# Substitutions in a nanobody modelled against a bacterial CYTH domain-containing protein

The target is a bacterial CYTH domain-containing protein.

Target sequence: MPNTFDAVPEGAHERSTAFLAVDAPQERLEQVMDEAGLHRGSLREQDGYTIPFREGGVLRIRVVEGDDQGRTGLEFTADGPTVERLEHIKQVAGEEVGASLGRSESLTWQPVD

Starting nanobody, numbered sequentially rather than by an antibody scheme: QVQLQESGGGLVQAGGSLRLSCAASGRIDDDYNVGWFRQAPGKEREFVAAVVVSDDATYYADSVKGRFTISRDNAKNTVFLQMNSLKPEDTAVYYCAGLELFDGRMSGNGEDYWGKGTQVTVSS

In silico complex, binder last:
Amino acid sequence: MPNTFDAVPEGAHERSTAFLAVDAPQERLEQVMDEAGLHRGSLREQDGYTIPFREGGVLRIRVVEGDDQGRTGLEFTADGPTVERLEHIKQVAGEEVGASLGRSESLTWQPVD
Amino acid sequence: QVQLQESGGGLVQAGGSLRLSCAASGRIDDDYNVGWFRQAPGKEREFVAAVVVSDDATYYADSVKGRFTISRDNAKNTVFLQMNSLKPEDTAVYYCAGLELFDGRMSGNGEDYWGKGTQVTVSS
């Protein structure tokens, strides 16, 4: 959509998602939240967390157990008001997941239109 | 210290509406969100809706998206939760809260603010 003087959407965001396959995803999510210290400032929901960032953007983490594709694990959604803020949120998510799993490696992110 | 006072709770039939209000005794810092949490018996307290003080960005739990709307008055002293299409599973004590935003690495020395709660009961 073209940008106009009067058509800047409130909360315009850059968005990406990632999925991490893990067993016992509810237990694993609590471990990630505890080890990363993400509980402070987080907004707990029934099946996950929403974590608004001070300098903009949000990380959402959701437990997936047997969805339509048979997946079991954690779904991450990162939204940033800018590309820079989105990349920061993705970096934080990747670092905390890597530390929790004892594995290297970044989440594999897919942009969302 | 900022004090938060909820009002507007009550008993309502499924499909009905309620509007909750949260009055703050003073200004809440720009580094905070203000919003609503709820706790049903035997469950942990969960997020419902929040507004970031600095830019009015809003966030909703998936379970209430499309049914609940958070807003603030012009003076920014009162936060409202309009709850439509209420379901029995929305039955809970609703708390107004101000929580410091996450800053990527934590130094969170800010104080959280919590109201006393207001009961919402949705009968079938």

Every structure and effect reported here comes from computational prediction, not from measurement.

Mutant 1. On this prediction, A57S + N109E would make binding stronger. Binder position 57, in CDR2, has no stable contact with the target as either residue, and position 109, in CDR3, only grazes target R40. Binder Y-shaped or charged additions to the interface are not evident; instead, binder F102 gains contact with target V92 while binder F37 loses target L43. A glutamate near an arginine may be favorable, but the contacts do not clearly explain the gain. This mutant becomes the parent, the design on which further substitutions are made.

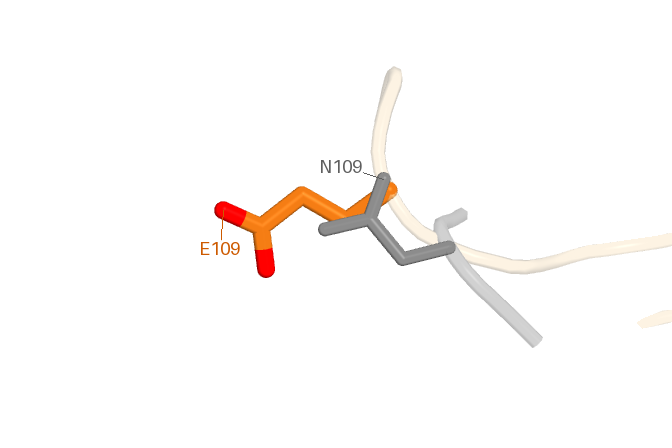
Close-up of N109E, with the old side chain gray and the new one orange; target residues, blue in the close-ups, are here too distant to be drawn. In every panel, a dashed line is a polar contact in that particular model; only those that persist from model to model count as bonds in the text.

Mutant 2. In this model, F102Y + G110Q renders the binder stickier toward the target. In CDR3, Y102 keeps the ring against target L38, I51, F53 and V92, and its backbone now hydrogen-bonds to that of target P52 as well as R54. Q110 rests against target R40 in place of the glycine's backbone hydrogen bond, and binder D62 loses its salt bridge to target R60. Either the added backbone pairing or the new packing could account for the gain. Both substitutions are carried forward.

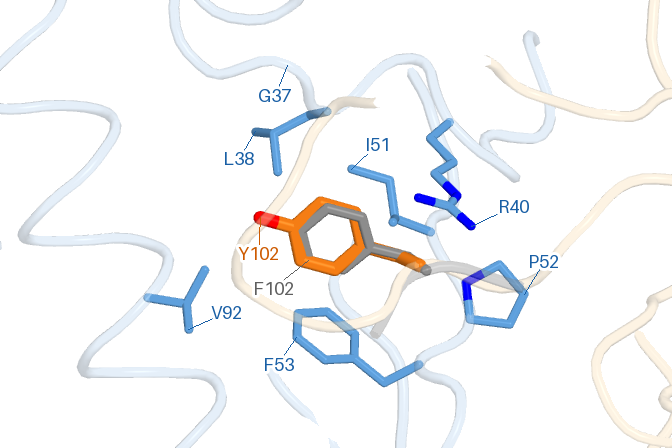
Close-up of F102Y with target L38, I51, P52, F53 and V92.

Mutant 3. The predicted result of L99F + L101Y is much poorer binding. In the parent's CDR3, L99 lightly touches target G41, S42 and L43, while L101 lies against target P52 and R54. The mutant cannot be placed reliably on the target, so its contacts are unknown. Two aromatic rings may be too bulky for this stretch of the loop. The parent is retained.

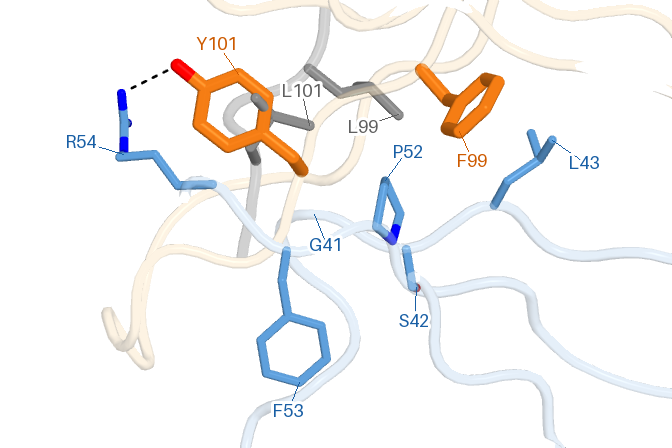
Close-up of L99F + L101Y with target G41, S42, L43, P52, F53 and R54.

Mutant 4. Relative to the parent, Y102P + D103N + G104A is predicted to weaken the association greatly. The parent's Y102 covers a hydrophobic patch and pairs with the backbone of target R54, D103 leans on that arginine, and G104 skims target H88 and V92. No dependable arrangement emerges for the mutant. Proline lacks both the aromatic ring and a backbone NH, a plausible cause that cannot be separated from the other two changes. None is kept.

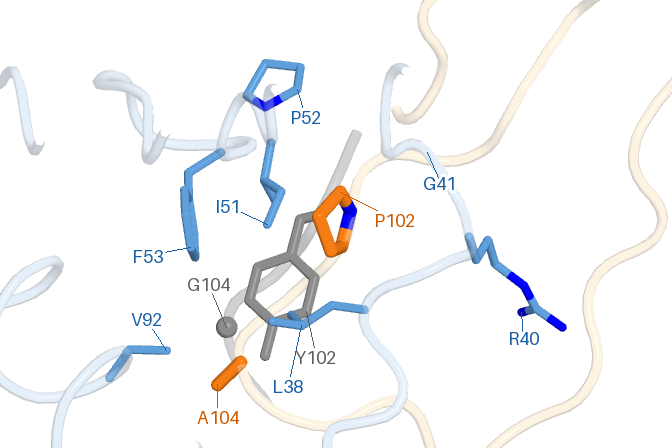
Close-up of Y102P + G104A with target L38, R40, I51, P52, F53 and V92.

Mutant 5. Once N33I + E109T is made, the modelled interaction is strengthened. In CDR1, N33 lies at the edge of target G41, L43 and P52, and I33 stays marginally in touch with the last two. Position 109 makes no lasting contact before or after. Isoleucine may suit those nonpolar neighbors better, although the contacts say little. Binder Y102 loses its backbone bond to target P52, so that bond appears dispensable. This mutant is the new parent.

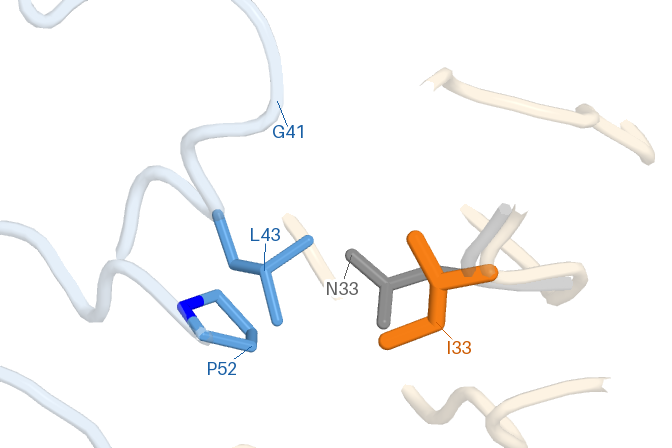
Close-up of N33I with target G41, L43 and P52.

Mutant 6. On this prediction, L99H + E111D would make binding far weaker. Binder L99 sits against target G41 in the current parent, and histidine gives up that contact. Position 111, also in CDR3, stays clear of the target with either acid. A polar ring may be a poor replacement for leucine here, though the shorter acid could also affect the loop's shape. The parent stands.

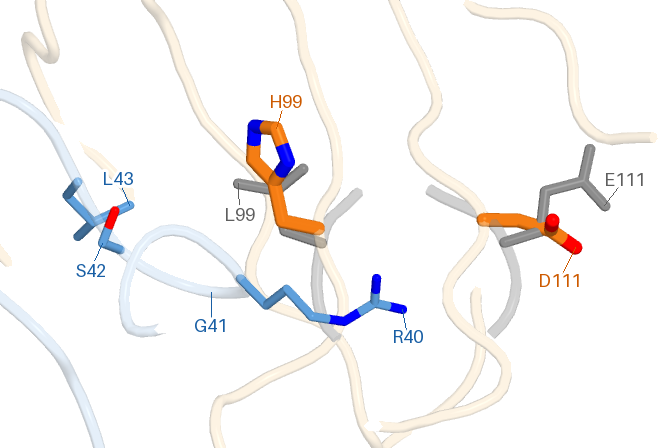
Close-up of L99H + E111D with target R40, G41, S42 and L43.

Mutant 7. In this model, D103E + D112G renders the binder much less sticky. The parent's D103 lies against target R54 and forms a salt bridge with it, whereas D112 does not engage the target. The mutant has no trustworthy bound structure. Since glutamate preserves the charge, the loss may reflect its extra length, or a CDR3 loosened by the new glycine. Both substitutions are dropped.

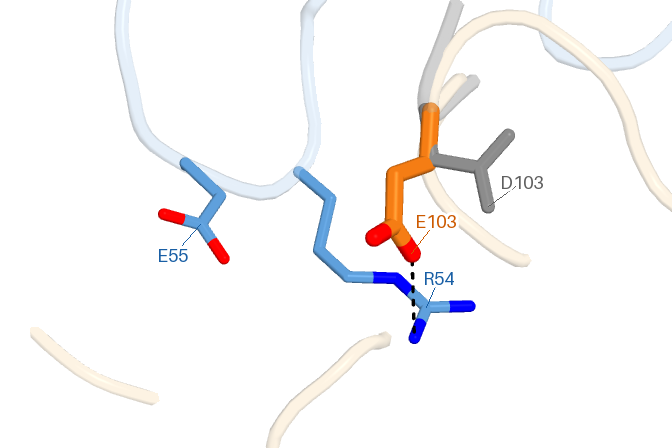
Close-up of D103E with target R54 and E55.

Mutant 8. The predicted result of D31E + D112E is poorer binding. D31, in CDR1, has both close contact and a salt bridge with target R54, but E31 only brushes it. Binder position 112 again stays off the target. Both changes conserve charge, which suggests that the salt bridge depends on the reach of aspartate as well as its acidity. The parent is unchanged.

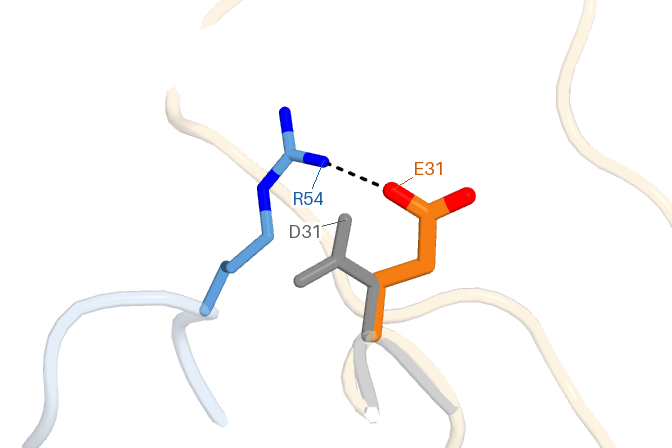
Close-up of D31E with target R54.

Mutant 9. Relative to the parent, I33A + Y102F is predicted to weaken the association sharply. Alanine loses the light contacts of I33 with target L43 and P52. F102 holds target L38, I51 and F53 and the backbone bond to R54, but no longer reaches V92. Both changes make a side chain smaller, so looser packing is a reasonable inference, though the lost contacts seem modest for so large a drop. Neither is kept.

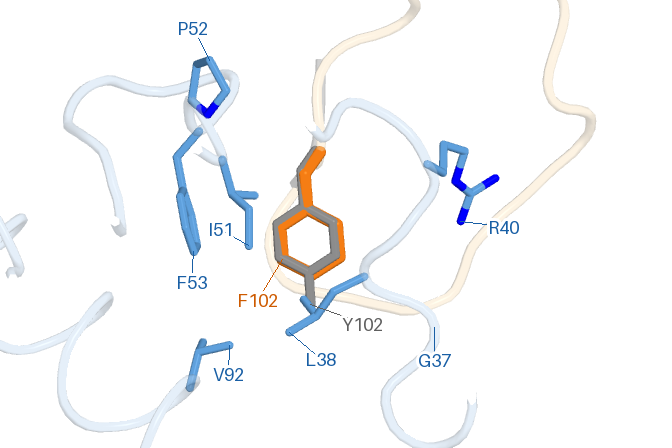
Close-up of Y102F with target L38, I51, P52, F53 and V92.

Mutant 10. Once S57V + M106K + Q110G is made, the computed interaction is strengthened. In CDR3, M106 lies against target R40, whereas K106 hydrogen-bonds to the backbone of target E35. Restoring glycine at binder position 110 removes a faint contact with R40, and position 57 remains out of contact. Lysine is a good donor to a backbone carbonyl, but its share of the gain is not isolated. All three substitutions enter the parent.

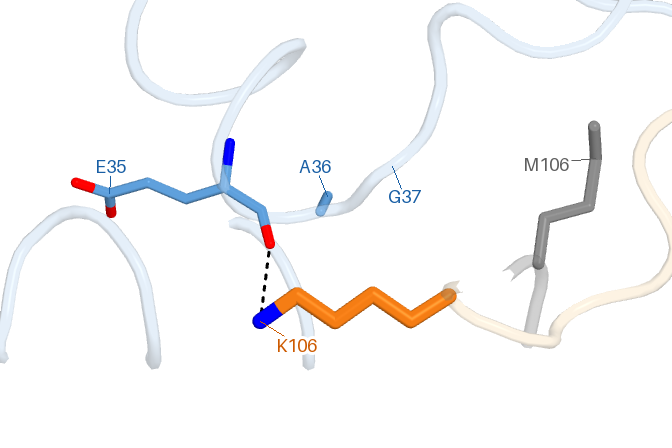
Close-up of M106K, with the old binder laid onto the new pose, beside target E35, A36 and G37.

Mutant 11. On this prediction, T58I + G108P would leave binding about the same. In CDR2, I58 picks up a glancing contact with target F5 that threonine lacks. In CDR3, P108 grazes target R40 just as glycine does. Binder F47 loses its packing against target R44. The two changes appear either tolerated or mutually offsetting, and the parent is retained.

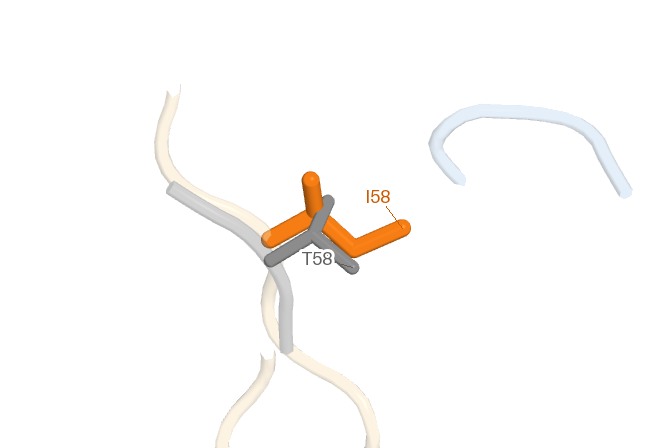
Close-up of T58I, with no target residue near enough to be drawn.

Mutant 12. In this model, Y59R + K106R renders the binder far less sticky. Y59, in CDR2, spans target strand residues L43, T50, P52 and V58. R59 keeps only T50 and brings a positive charge close to target R60. R106 trades the bond to target E35 for a salt bridge with target E96. The binder shifts, and its F47 and L99 lose packing against target R44 and G41, respectively. Lost nonpolar contact and charge repulsion probably outweigh the new salt bridge. The mutant is discarded.

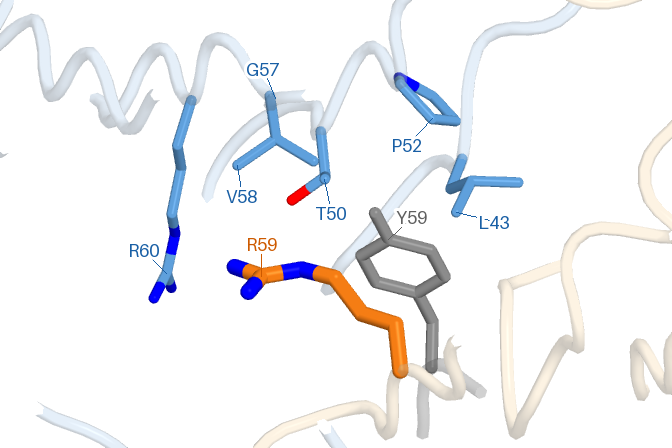
Close-up of Y59R with target L43, T50, P52, V58 and R60.

Mutant 13. The predicted result of I33Y + K106G is much poorer binding. Where I33 makes only light contact, Y33 presses on target G41 and L43 and hydrogen-bonds to the backbone of G41 and S42. G106 loses the bond to target E35. New contacts also form with target R40 and Q46, but binder L99 and E100 lose their packing and backbone pairing with target G41, and binder Y59 loses target T50. The large ring may displace CDR3 from better contacts, and removing the lysine may add to the cost. The parent stands.

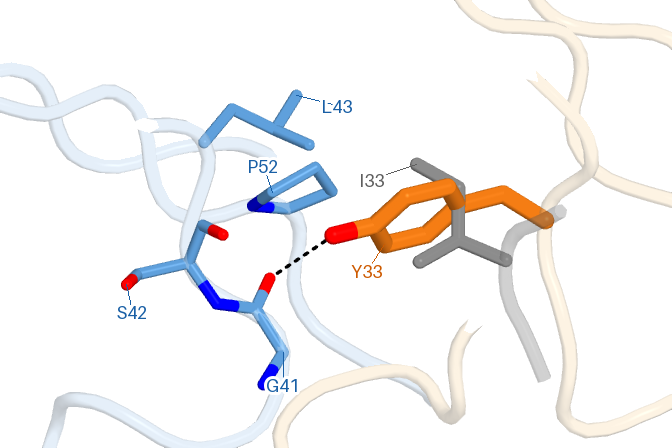
Close-up of I33Y with target G41, S42, L43 and P52.

Mutant 14. Relative to the parent, T58I + G104D is predicted to strengthen the association. G104 only skims target R40, whereas D104 reaches a target helix, hydrogen-bonding to H88 and lying against H88 and V92. Binder D103 and K106 gain backbone hydrogen bonds to target R40, although D103 also nears the like charge of target E55. Position 58 makes no stable contact, and T58I brings no gain alongside G108P in mutant 11, so D104 is the likelier contributor, though it is not tested alone. Both are carried forward.

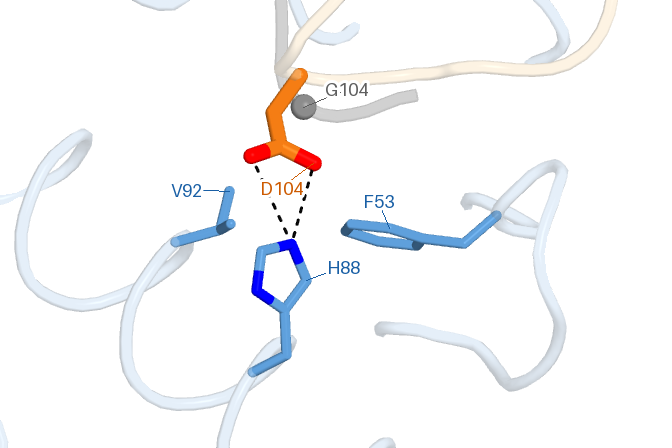
Close-up of G104D with target F53, H88 and V92.

Mutant 15. Once L99K + Y102M is made, the modelled interaction is undermined. K99 still meets target G41, and M102 retains the tyrosine's contacts with target L38, R40, I51, F53 and R54. The differences lie nearby: binder L101 and D103 lose backbone bonds to target R40, and binder D104 leaves target V92 for the acidic E55, gaining a backbone bond but facing a like charge. The two flexible side chains may hold the loop less precisely. Neither is kept.

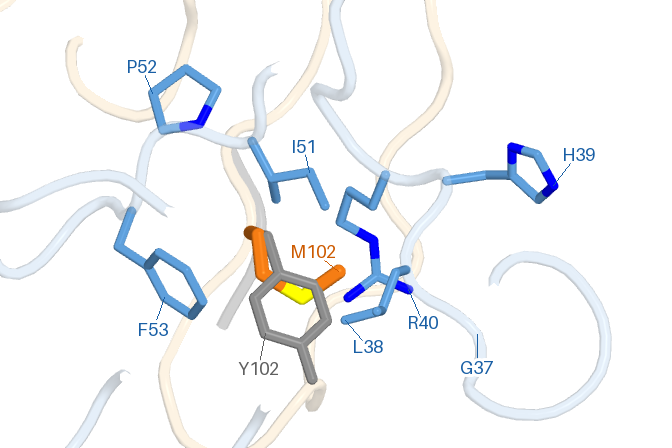
Close-up of Y102M with target L38, H39, R40, I51 and F53.

Mutant 16. On this prediction, Y59S + L101S + Y102L would make binding far weaker. In the parent, these three residues cover much of the target's nonpolar surface at the site, including L38, L43, I51, P52, F53 and V58. The mutant finds no reliable placement. Two small polar serines and a leucine probably cannot supply that coverage, although the individual costs are unknown. The parent is retained.

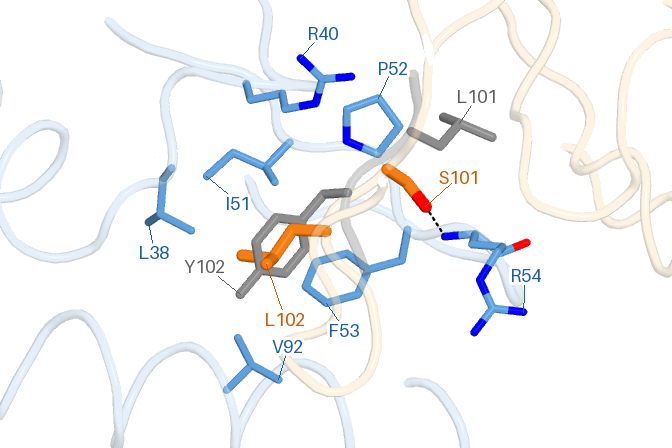
Close-up of L101S + Y102L with target L38, R40, I51, P52, F53 and R54.

Mutant 17. In this model, T109E + G110S renders the binder about as sticky as the parent. Neither parent residue engages the target, while E109 brushes target R40 and S110 rests against it. Binder E100 exchanges packing for a salt bridge with that arginine, and G108 gains a backbone bond to it as L101 and D103 lose theirs. The contacts around R40 seem to be redistributed without net benefit. The substitutions are not adopted.

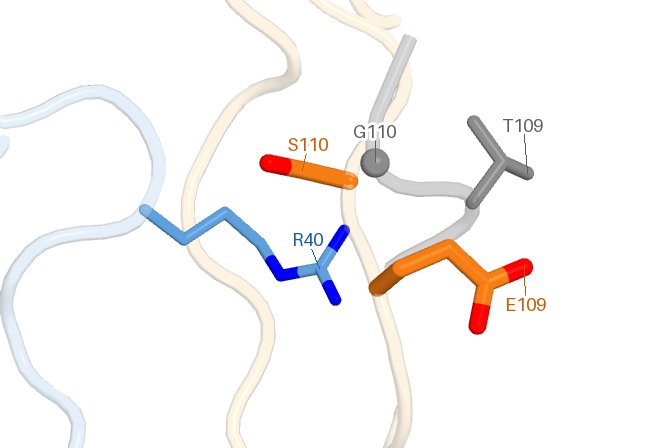
Close-up of T109E + G110S with target R40.

Mutant 18. The predicted result of Y102M + T109E is much poorer binding. M102 keeps target L38, I51 and F53 and the backbone bond to R54, but loses the tyrosine's contact with R40. Binder D104 again leaves target V92, and position 109 makes no lasting contact. Because E109 is tolerated in mutants 1 and 17, and Y102M also accompanies the decline in mutant 15, loss of the ring is the more probable cause. The parent is unchanged.

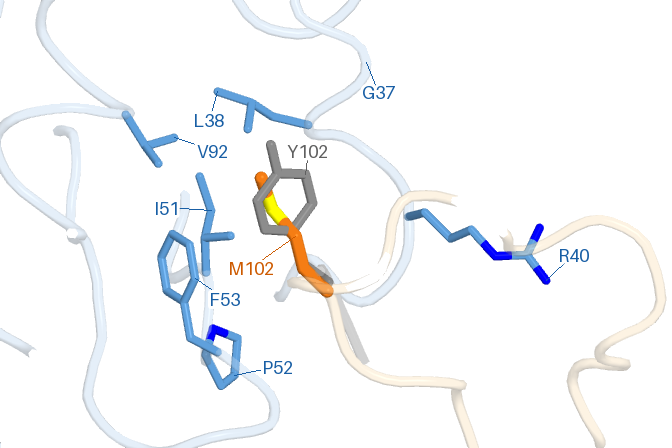
Close-up of Y102M with target L38, R40, I51, F53 and V92.

Mutant 19. Relative to the parent, Y59T + G108L is predicted to weaken the association greatly. T59 replaces the tyrosine's broad packing with glancing contacts to target F5, T50 and R60. L108 gains packing and a backbone bond with target R40, which glycine only grazes. The binder shifts, adding other polar contacts with R40, but its L99 and E100 lose their hold on target G41 and its K65 approaches the like-charged target R60. Extra contact with R40 apparently cannot make up for these losses. The mutant is discarded.

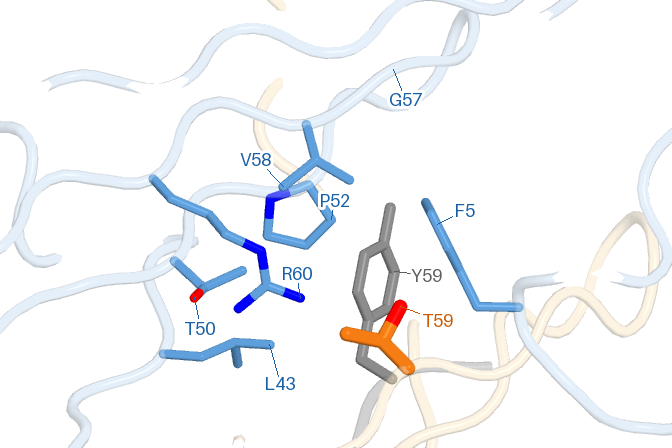
Close-up of Y59T with target F5, L43, T50, P52, V58 and R60.

The best design overall is mutant 14, which has a confidently modelled interface and is predicted to bind far better than the starting nanobody. It differs from the start by N33I + A57V + T58I + F102Y + G104D + M106K + N109T.

Final sequence: QVQLQESGGGLVQAGGSLRLSCAASGRIDDDYIVGWFRQAPGKEREFVAAVVVSDDVIYYADSVKGRFTISRDNAKNTVFLQMNSLKPEDTAVYYCAGLELYDDRKSGTGEDYWGKGTQVTVSS

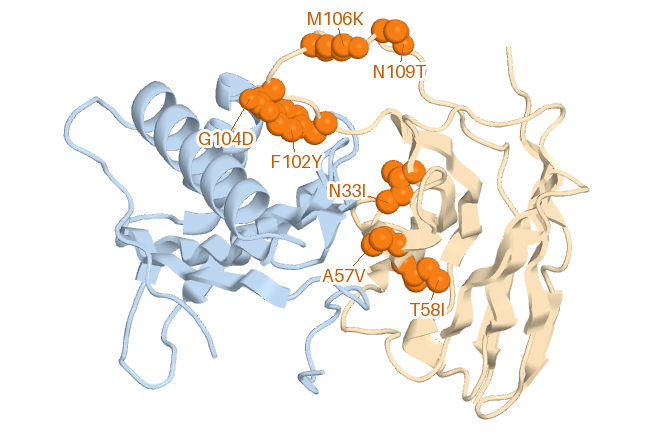
The whole final complex, with the target pale blue, the binder pale orange and the side chains that differ from the start as orange spheres.

The predictions favor a binder with two aromatic anchors: Y59 across target L43, T50, P52 and V58, and Y102 against target L38, R40, I51 and F53. Leucines at binder positions 99 and 101 support a CDR3 that makes backbone hydrogen bonds with target R40, G41 and R54. Short acidic side chains are favored at 31 and 103, which form salt bridges with target R54, and at 104, which reaches target H88 and V92. A medium-sized nonpolar residue at 33 and lysine at 106 accompany gains. Framework residues F37, F47, A61 and D62 meet the target strand from L43 to E45, but are never varied.

The predictions disfavor removing either aromatic anchor, placing a positive charge at binder position 59 near target R60, lengthening the aspartates that meet target R54, and putting rings at binder positions 33, 99 or 101. Added contacts with target R40 bring no predicted benefit when established ones are lost in exchange, especially those with target G41. Every mutant combines substitutions, so these preferences for individual positions remain inferences.